The target was a response regulator from Burkholderiales, or possibly a single domain of one. Such proteins typically receive the signal in bacterial two-component systems.

Target sequence: MPQTQATAASPNPLHILLVDDDEFLLDLMKDTLLDLGATTVVLARNGIEGLKLFKQASPKPNLIICDLCMPQLGGMELLSHLSREACQAEVLIMSGHNLTPPKDQHWNLSNYSGPVLNLAEKLARIQGIKVRATFEKPITRIKVVDMLKAVGFDVKE

The starting design was a 63-residue minibinder with three helices.

Starting sequence: MNVIDEIIEILSEIFKILMGGNPDDEKLKEKFYELVKKFNKGEIKSLEEFRDELKKLLEERRQ

In silico complex, binder last:
Amino acid sequence: MPQTQATAASPNPLHILLVDDDEFLLDLMKDTLLDLGATTVVLARNGIEGLKLFKQASPKPNLIICDLCMPQLGGMELLSHLSREACQAEVLIMSGHNLTPPKDQHWNLSNYSGPVLNLAEKLARIQGIKVRATFEKPITRIKVVDMLKAVGFDVKE
Amino acid sequence: MNVIDEIIEILSEIFKILMGGNPDDEKLKEKFYELVKKFNKGEIKSLEEFRDELKKLLEERRQ
């Protein structure tokens, strides 16, 4: 039998909490993340639901992907609450609002240049939240692959 | 409530105002972005100072 390297699963199972008020995006990203080898993907439609699901989860999520601007409890507020829950998850922040610089600037997936995204990242890090990267919407499959790579997940293509 | 929570509350209010698209708020938008840039560069000495500057922006808007 030929040697089989890691199949769909990485050595560390990936438990994702995904928070965004766009239900269509949530479903699409869940399907994509599971296809790419995530073990579980839990969906929350706002920060209040996200906080509740984090508190209830067993095992705890080790990756949180959250939108910055959501009604009720936004991404910054959610991360502030999570800092008080001994959250050890790595965090990726998405932005779907036009709070970033004009589109005529060149964007790199490992790099971003938005004053408000930088502020959100800084405030979260001051509170001890492990923000790894930010991503601008629209979210494509390639961006989901890059999200997983940013947290060291070995993506099987 | 701690100072970061206060900052986040003020930011949420500012975001709601700016997303409303009122042209009378263009000066608020410019001042907000400059204040955020200063904070990101480390030119604002403390979180308390940043909070207070953000509060001033909201108070000026009500004028």
């Amino acid at each position: 039998m030929p040697q089989t390297q890691a199949t769909a699963a990485s050595p560390n199972p990936l438990h994702i909490l995904l928070v965004d008020d766009d239900e269509f995006l949530l479903d699409l990203m869940k399907d994509t993340l599971l296809d790419l080898g995530a073990t579980t993907v839990v969906l929350a439609r706002n920060g209040i639901e996200g906080l509740k699901l984090f508190k209830q989860a067993s095992p705890k999520p080790n990756l949180i992907i959250c939108d910055l601007c959501m009604p009720q409890l936004g991404g910054m507020e959610l991360l502030s609450h999570l800092s008080r829950e001994a959250c050890q998850a790595e965090v990726l922040i998405m932005s779907g609002h036009n709070l970033t610089p004009p589109k005529d600037q060149h964007w790199n997936l490992s790099n971003y240049s938005g004053p408000v995204l930088n502020l959100a990242e800084k405030l979260a890090r001051i509170q001890g939240i492990k923000v790894r990267a930010t991503f601008e919407k629209p979210i494509t499959r390639i961006k989901v692959v890059d999200m997983l790579k940013a947290v060291g997940f070995d993506v099987k293509e | 409530m701690n100072v970061i929570d206060e900052i986040i509350e003020i930011l949420s209010e500012i975001f709601k105002i700016l997303m409303g698209g009122n042209p009378d708020d263009e000066k608020l938008k410019e001042k907000f972005y400059e204040l955020v840039k200063k904070f990101n560069k480390g030119e604002i000495k403390s979180l308390e100072e940043f909070r207070d500057e953000l509060k001033k922006l909201l108070e000026e808007r009500r004028q």

The site on the target combined two helical stretches with neighboring loops. One stretch carried Met76, Glu77, Ser80 and Arg84, while the other ran from Pro115 to Gln127 and presented hydrophobic side chains such as Val116, Leu119 and Ile126. The binder met this surface mainly through helices 1 and 2. All structures and effects on binding described here were computed, and however plausible, none was measured. Each design was made from the running best and compared with it, and mutations always refer to the binder.

## Design 1: positions 15 and 16

Phe15Leu + Lys16Arg ranked higher than the starting design and became the running best. In helix 1, Leu15 kept the phenylalanine's contact with target Val116 but exchanged Met76 for Cys69. Lys16 had found no lasting partner, whereas Arg16 lay against the target's Pro71, hydrogen-bonded to the Gln72 backbone and formed a salt bridge with Glu77. Binder Met19 also reached target Cys69. Arginine's broad guanidinium group suits such bridging, although the gain could not be divided between the mutations.

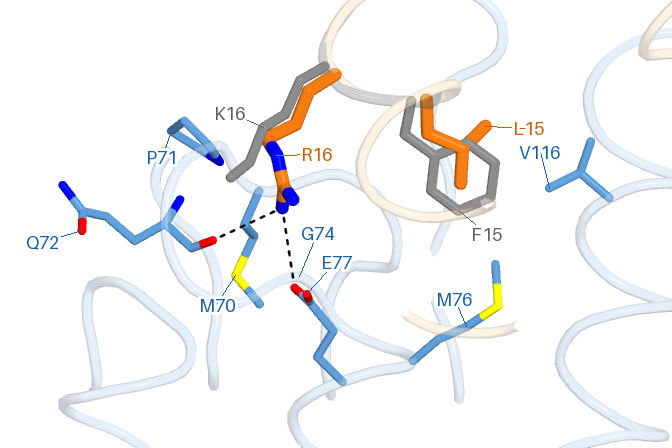
Phe15Leu + Lys16Arg near target Pro71, Gln72, Glu77 and Val116 (blue), with the old binder laid onto the new pose, old side chains gray and new ones orange. These views use one predicted model apiece and draw its polar contacts as dashes; the discussion ignores those that don't recur across predictions.

## Design 2: positions 4 and 15

Ile4Gln + Leu15Phe ranked far lower. At the start of helix 1, Ile4 had rested against target Ile126 and Gln127, but the polar glutamine retained only Ile126. Phe15 returned from target Cys69 to Met76. Either mutation might have been responsible, and a new hydrogen bond from binder Ser12 to target Glu77 did not compensate.

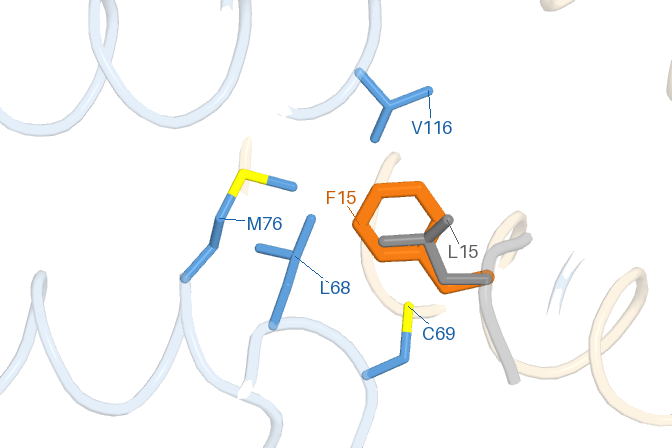
Leu15Phe beside target Cys69, Met76 and Val116.

## Design 3: position 19

Met19Arg was predicted to be harmful. The helix 1 methionine had nestled against the target's Cys69 and Pro71. Arginine formed a salt bridge with target Asp21, hydrogen-bonded to the Cys69 backbone and touched Asn98, but binder Arg16 lost its bridge to target Glu77. The new polar contacts apparently did not repay that loss and the cost of replacing a nonpolar side chain.

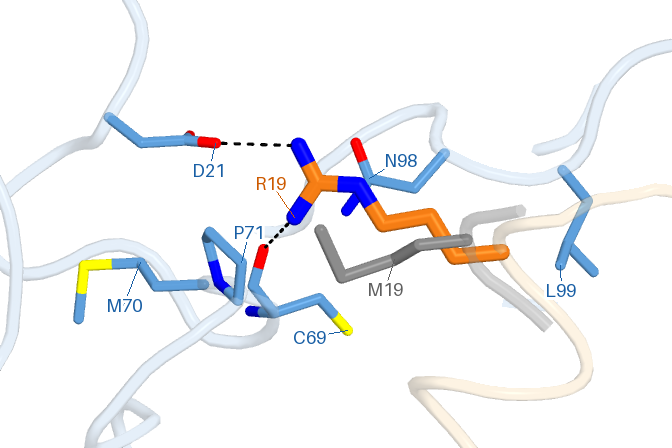
Met19Arg among target Asp21, Cys69, Pro71 and Asn98.

## Design 4: position 11

Leu11Ala was predicted to be helpful, and this design became the running best. Leucine in helix 1 had contacted target Met76 and Leu119, while alanine only grazed Met76. Elsewhere, binder Asp5 gained a hydrogen bond to target Gln127. Removing hydrophobic contact often carries a cost, but here the smaller side chain may have let the helix settle more comfortably.

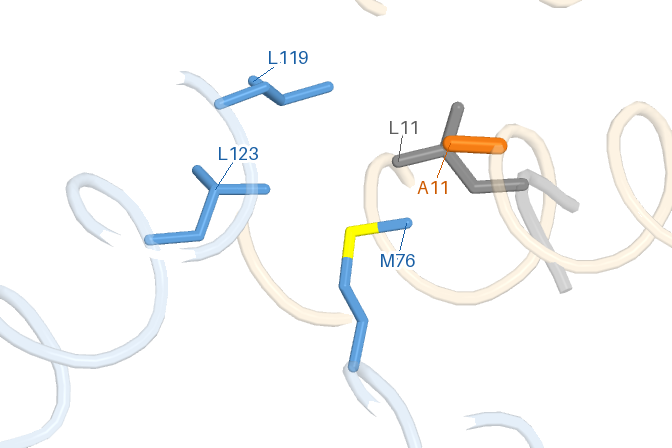
Leu11Ala facing target Met76, Leu119 and Leu123.

## Design 5: position 16

With Arg16Tyr, the design ranked lower. Tyrosine kept none of the arginine's contacts with target Pro71, Gln72 and Glu77. The binder moved, gaining contacts along helix 2 but losing some along helix 1, including the bond from Asp5 to target Gln127. This suggested that Arg16 helped hold helix 1 in place, a role an uncharged ring could not fill.

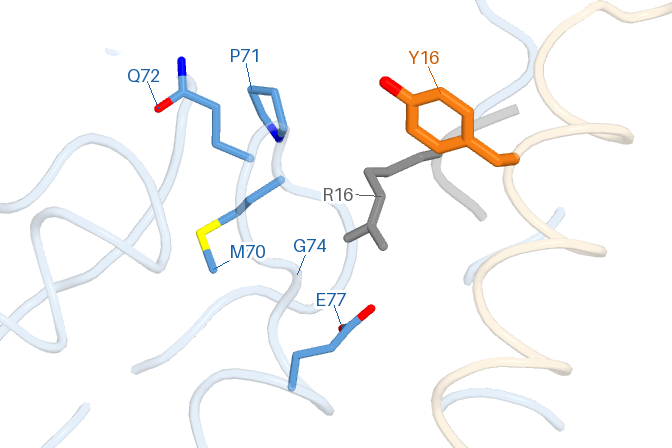
Arg16Tyr near target Pro71, Gln72 and Glu77.

## Design 6: positions 36 and 40

Val36Phe + Asn40Ile ranked much lower, and the binder could no longer be placed reliably. In helix 2, Val36 had fitted against target Pro115 and Leu119, while Asn40 had hydrogen-bonded to the Pro115 backbone and, through its own backbone, to Lys122. Phenylalanine may have been too bulky, and isoleucine has no side-chain group for hydrogen bonding, but these effects were not separated.

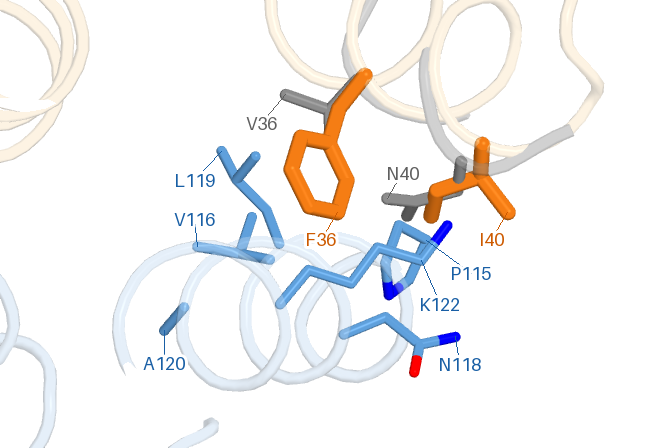
Val36Phe + Asn40Ile, laid onto the earlier design's pose, near target Pro115, Leu119 and Lys122.

## Design 7: position 12

Ser12Phe was predicted to be very harmful. The small serine in helix 1 had sat against target Glu77, whereas the ring met Met76 and the binder changed position. Binder Phe39 gained contacts with target Lys122 and Leu123, but Asp5 lost target Gln127 and Met19 lost target Met70. There was probably too little room for a large side chain.

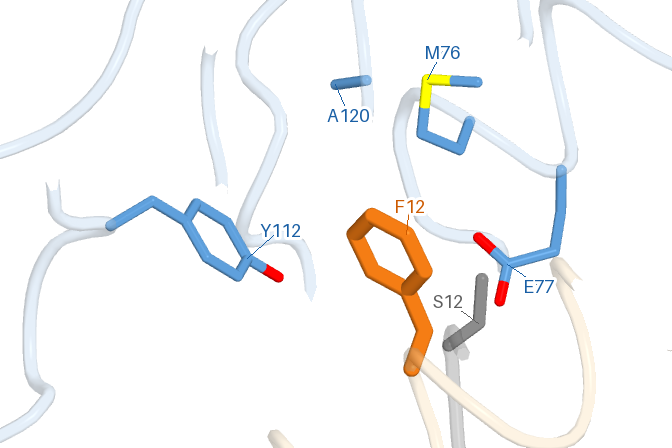
Ser12Phe beside target Met76 and Glu77.

## Design 8: position 12

Ser12Asp ranked far below the running best. Aspartate touched more of the target than serine had, reaching Gly74 and Met76 and hydrogen-bonding to the Glu77 backbone. However, it also placed a negative charge close to the Glu77 carboxylate, and repulsion probably outweighed the added contacts.

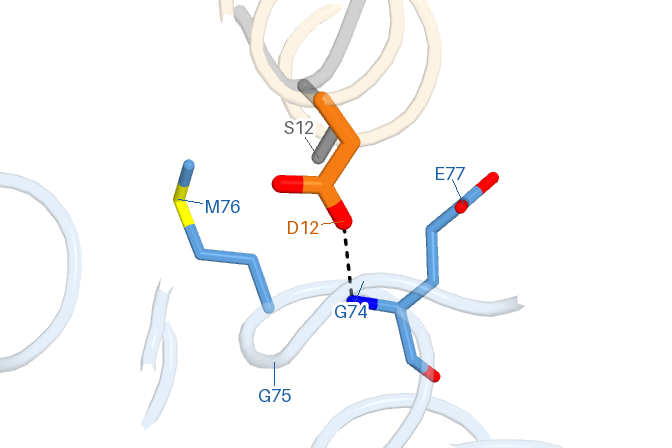
Ser12Asp against target Gly74, Met76 and Glu77.

## Design 9: positions 15 and 50

For Leu15Lys + Phe50Arg the prediction was severe harm, with no dependable arrangement of the complex. Leu15 had contacted target Cys69 and Val116, and Phe50, in helix 3, had covered target Leu119. Both mutations brought charge to nonpolar surfaces, where shedding water is costly, so either could have disrupted the interface.

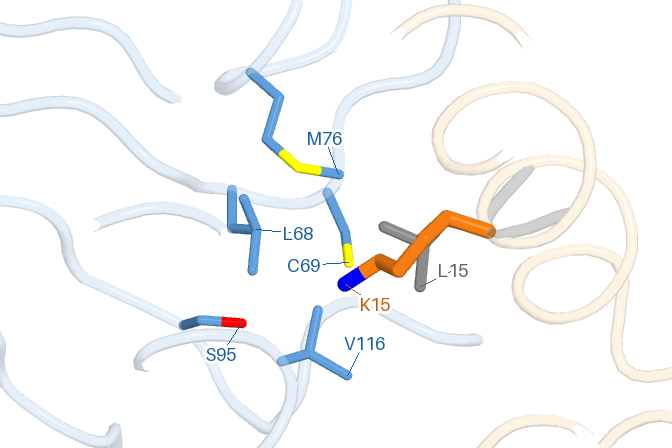
Leu15Lys, laid onto the earlier design's pose, near target Cys69, Met76 and Val116.

## Design 10: positions 30 and 50

Glu30Asp + Phe50Lys ranked lower. Position 30 in helix 2 went from no persistent contact to a faint one with target Tyr112, while Lys50 gave up the phenylalanine's contact with target Leu119. Losing that hydrophobic cover seemed the likelier cause, although neither mutation was tested alone.

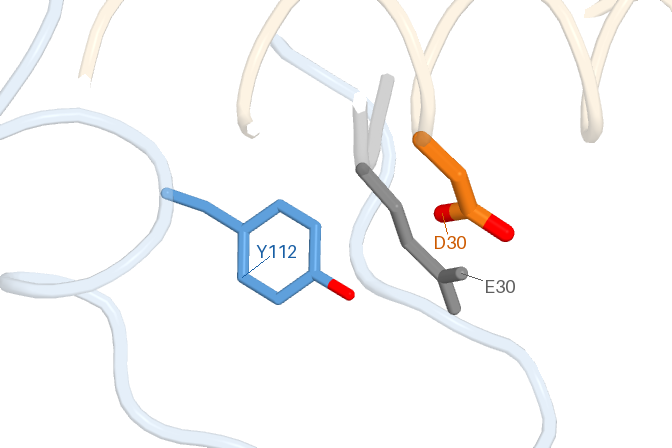
Glu30Asp near target Tyr112.

## Design 11: position 40

Asn40Asp proved harmful in the prediction. The hydrogen bonds to target Pro115 and Lys122 disappeared, leaving only glancing contact with Asn118 and Lys122. Aspartate resembles asparagine in shape but lacks the amide that can donate to a backbone carbonyl. That donor apparently mattered more than a negative charge near the target's lysine.

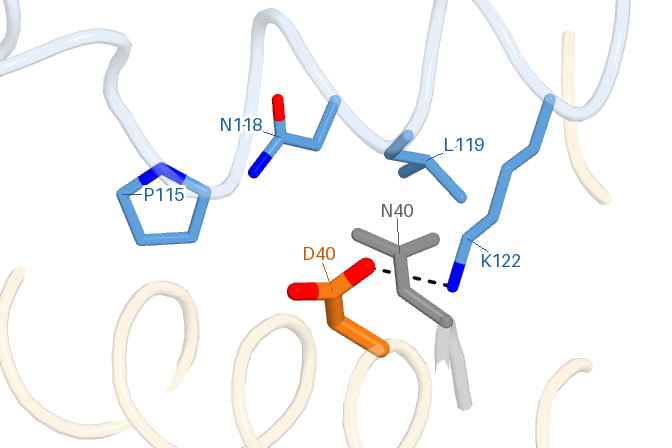
Asn40Asp near target Pro115, Asn118 and Lys122.

## Design 12: positions 12 and 16

Ser12Ile + Arg16Leu ranked far lower. Ile12 met target Met76 in place of Glu77, and Leu16 kept none of the arginine's partners. The binder shifted, and although helix 2 gained contacts, Met19 left target Cys69 and Met70. The result agreed with the earlier single mutations at both positions, without showing which mattered more here.

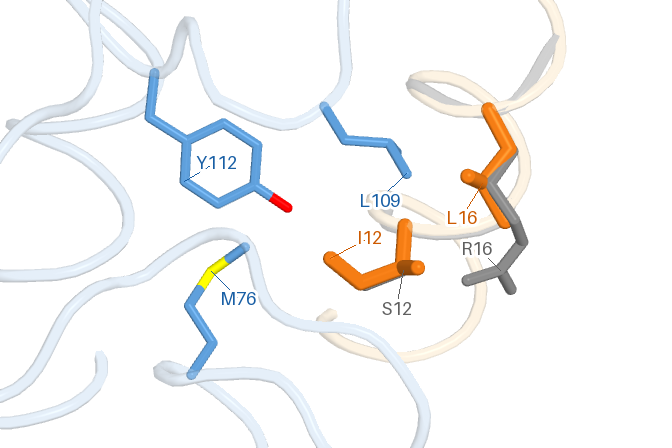
Ser12Ile + Arg16Leu with target Met76, Leu109 and Tyr112, the old binder laid onto the new pose.

## Design 13: position 26

Glu26Lys was predicted to be harmless but brought no gain, so it was not kept. Neither side chain at this helix 2 position stayed in contact with the target, which probably explains why even a charge reversal made little difference.

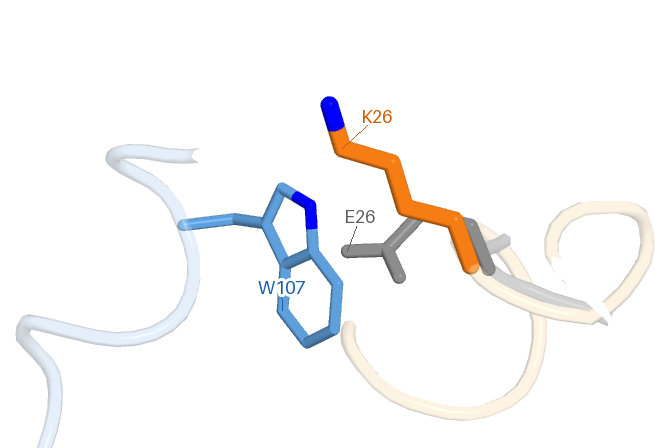
Glu26Lys with target Trp107.

## Design 14: position 11

Ala11Arg ranked much lower. Arginine pressed against target Met76, which alanine had only skimmed, and the binder was displaced. Binder Phe39 and Leu47 gained contacts, but Ser12 lost its contact and Arg16 its salt bridge with target Glu77, and Asp5 lost target Gln127. As with the original leucine, bulk here appeared to hinder the seating of helix 1, and charge may have added to the cost.

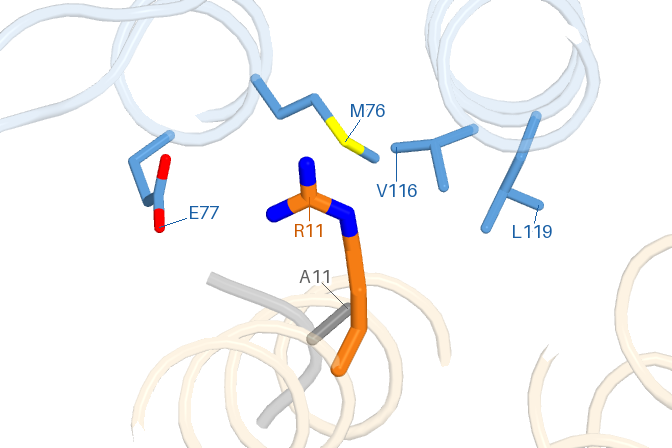
Ala11Arg among target Met76, Glu77, Val116 and Leu119.

## Design 15: positions 15 and 26

Leu15Ile + Glu26Met ranked about level with the running best and was not carried forward. Ile15 kept the contact with target Cys69 but lost Val116, while the previously unengaged position 26 now brushed target Trp107. Position 15 thus seemed to tolerate another aliphatic side chain of the same size.

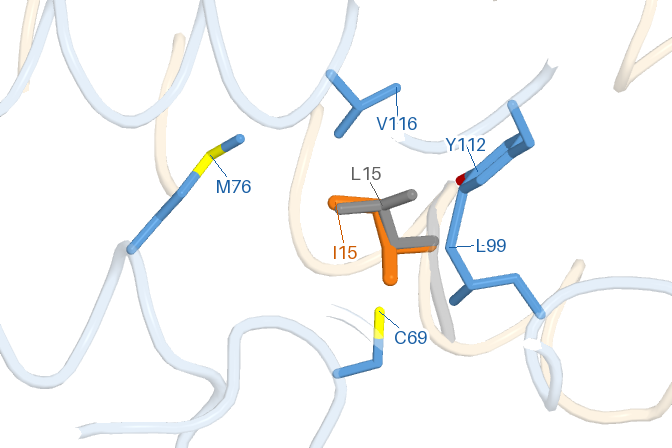
Leu15Ile near target Cys69, Met76 and Val116.

## Design 16: positions 11 and 33

Ala11Ile + Tyr33Leu was predicted to be strongly harmful. Ile11 reached target Met76 and Leu119, as the starting leucine had. In helix 2, Leu33 kept the tyrosine's contact with target Tyr112 but not Val116. Binder Asp5 and Asn40 lost their hydrogen bonds to target Gln127 and Lys122, respectively. Renewed crowding at position 11 was plausible, but the missing aromatic ring could also have contributed.

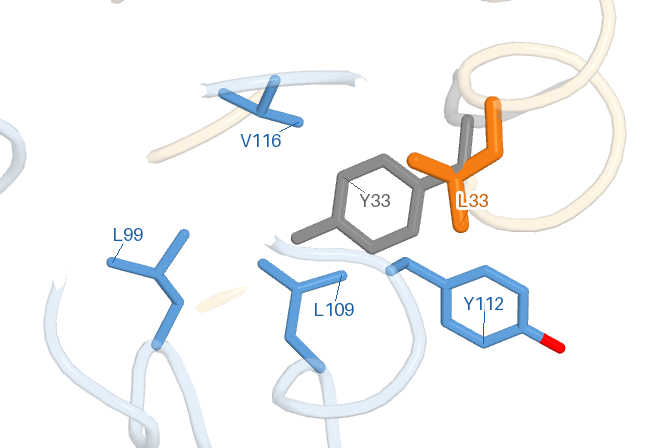
Tyr33Leu beside target Tyr112 and Val116.

## Design 17: positions 5 and 29

Asp5Glu + Lys29Asn left the ranking essentially unchanged and was not retained. The longer glutamate in helix 1 preserved the salt bridge with target Arg84 but lost the hydrogen bonds to Ser80 and Gln127. Position 29 in helix 2 remained marginal, now skimming target Pro101 as well as Tyr112, and binder Tyr33 gained target Pro115. The hydrogen bonds therefore seemed dispensable in this setting.

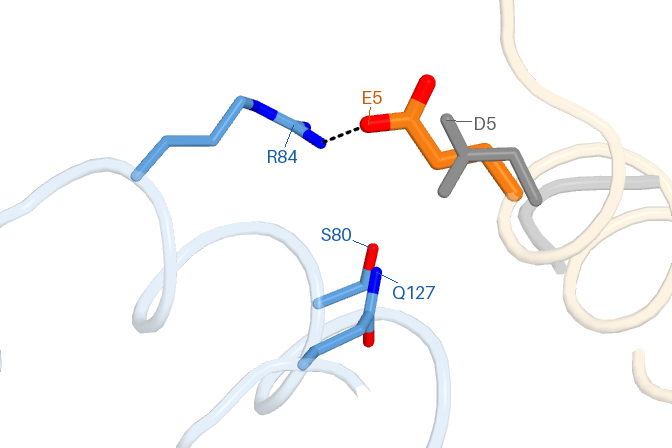
Asp5Glu near target Ser80, Arg84 and Gln127.

## Design 18: positions 26 and 37

Glu26Arg + Lys37Leu was predicted to be harmless, without improving on the running best. Arg26 came only lightly against target Asp104 and Gln105. Leu37, in helix 2, contacted target Pro115 just as lysine had, suggesting that this contact relied on the hydrocarbon part of the side chain more than its charge.

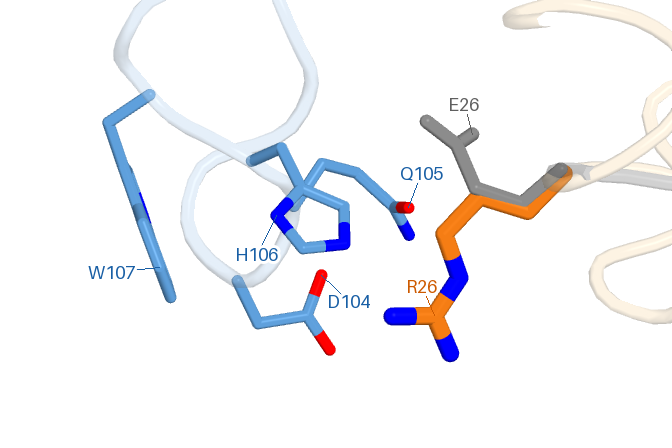
Glu26Arg near target Asp104, Gln105 and Trp107.

## Design 19: position 9

Glu9Tyr ranked about the same and was not adopted. Both side chains at this helix 1 position made only slight contact with target Glu77. Unlike position 12, position 9 was probably too peripheral for size or charge to matter much.

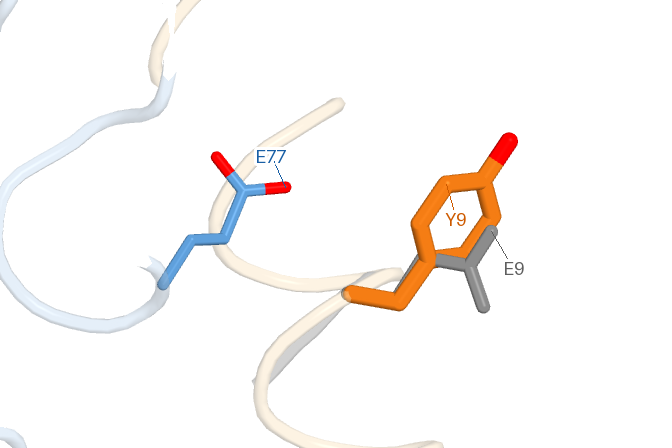
Glu9Tyr beside target Glu77.

## The final design

The overall best was design 4, which carried Leu11Ala + Phe15Leu + Lys16Arg. It ranked far higher than the starting design, and its interface was predicted with confidence.

Final sequence: MNVIDEIIEIASEILRILMGGNPDDEKLKEKFYELVKKFNKGEIKSLEEFRDELKKLLEERRQ

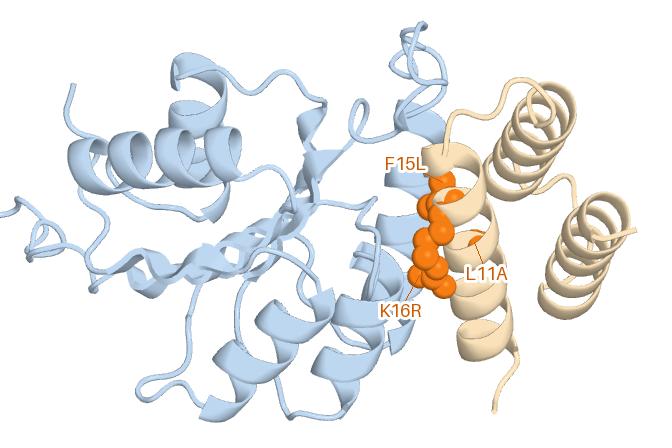
The whole final complex, with the target pale blue, the binder pale orange and side chains differing from the start shown as orange spheres.

## What the target wanted from a binder

The predictions favored a closely seated helix 1, with small side chains at binder positions 11 and 12 facing target Met76 and Glu77. Beyond them, they favored leucine or isoleucine at 15 and methionine at 19 against the target loop around Cys69, with arginine at 16 linking the Gln72 backbone and Glu77. At the helix's other end, Ile4 contacted target Ile126 and either acidic residue at 5 paired with target Arg84.

Across helices 2 and 3, the favored design covered target Pro115, Val116 and Leu119 with Tyr33, Val36, Phe39 and Phe50, although none was mutated alone. The evidence was more direct for asparagine at 40, whose amide bonded to the target backbone. Binder positions 9, 26, 29 and 37 tolerated the substitutions tried.

The predictions argued against bulk at 11 or 12, negative charge at 12, loss of Arg16 or the Asn40 amide, and positive charge at 19 and probably at 15 and 50. Added contacts often failed to help, and a side chain that left its neighbors well placed was favored over one that simply touched more of the target.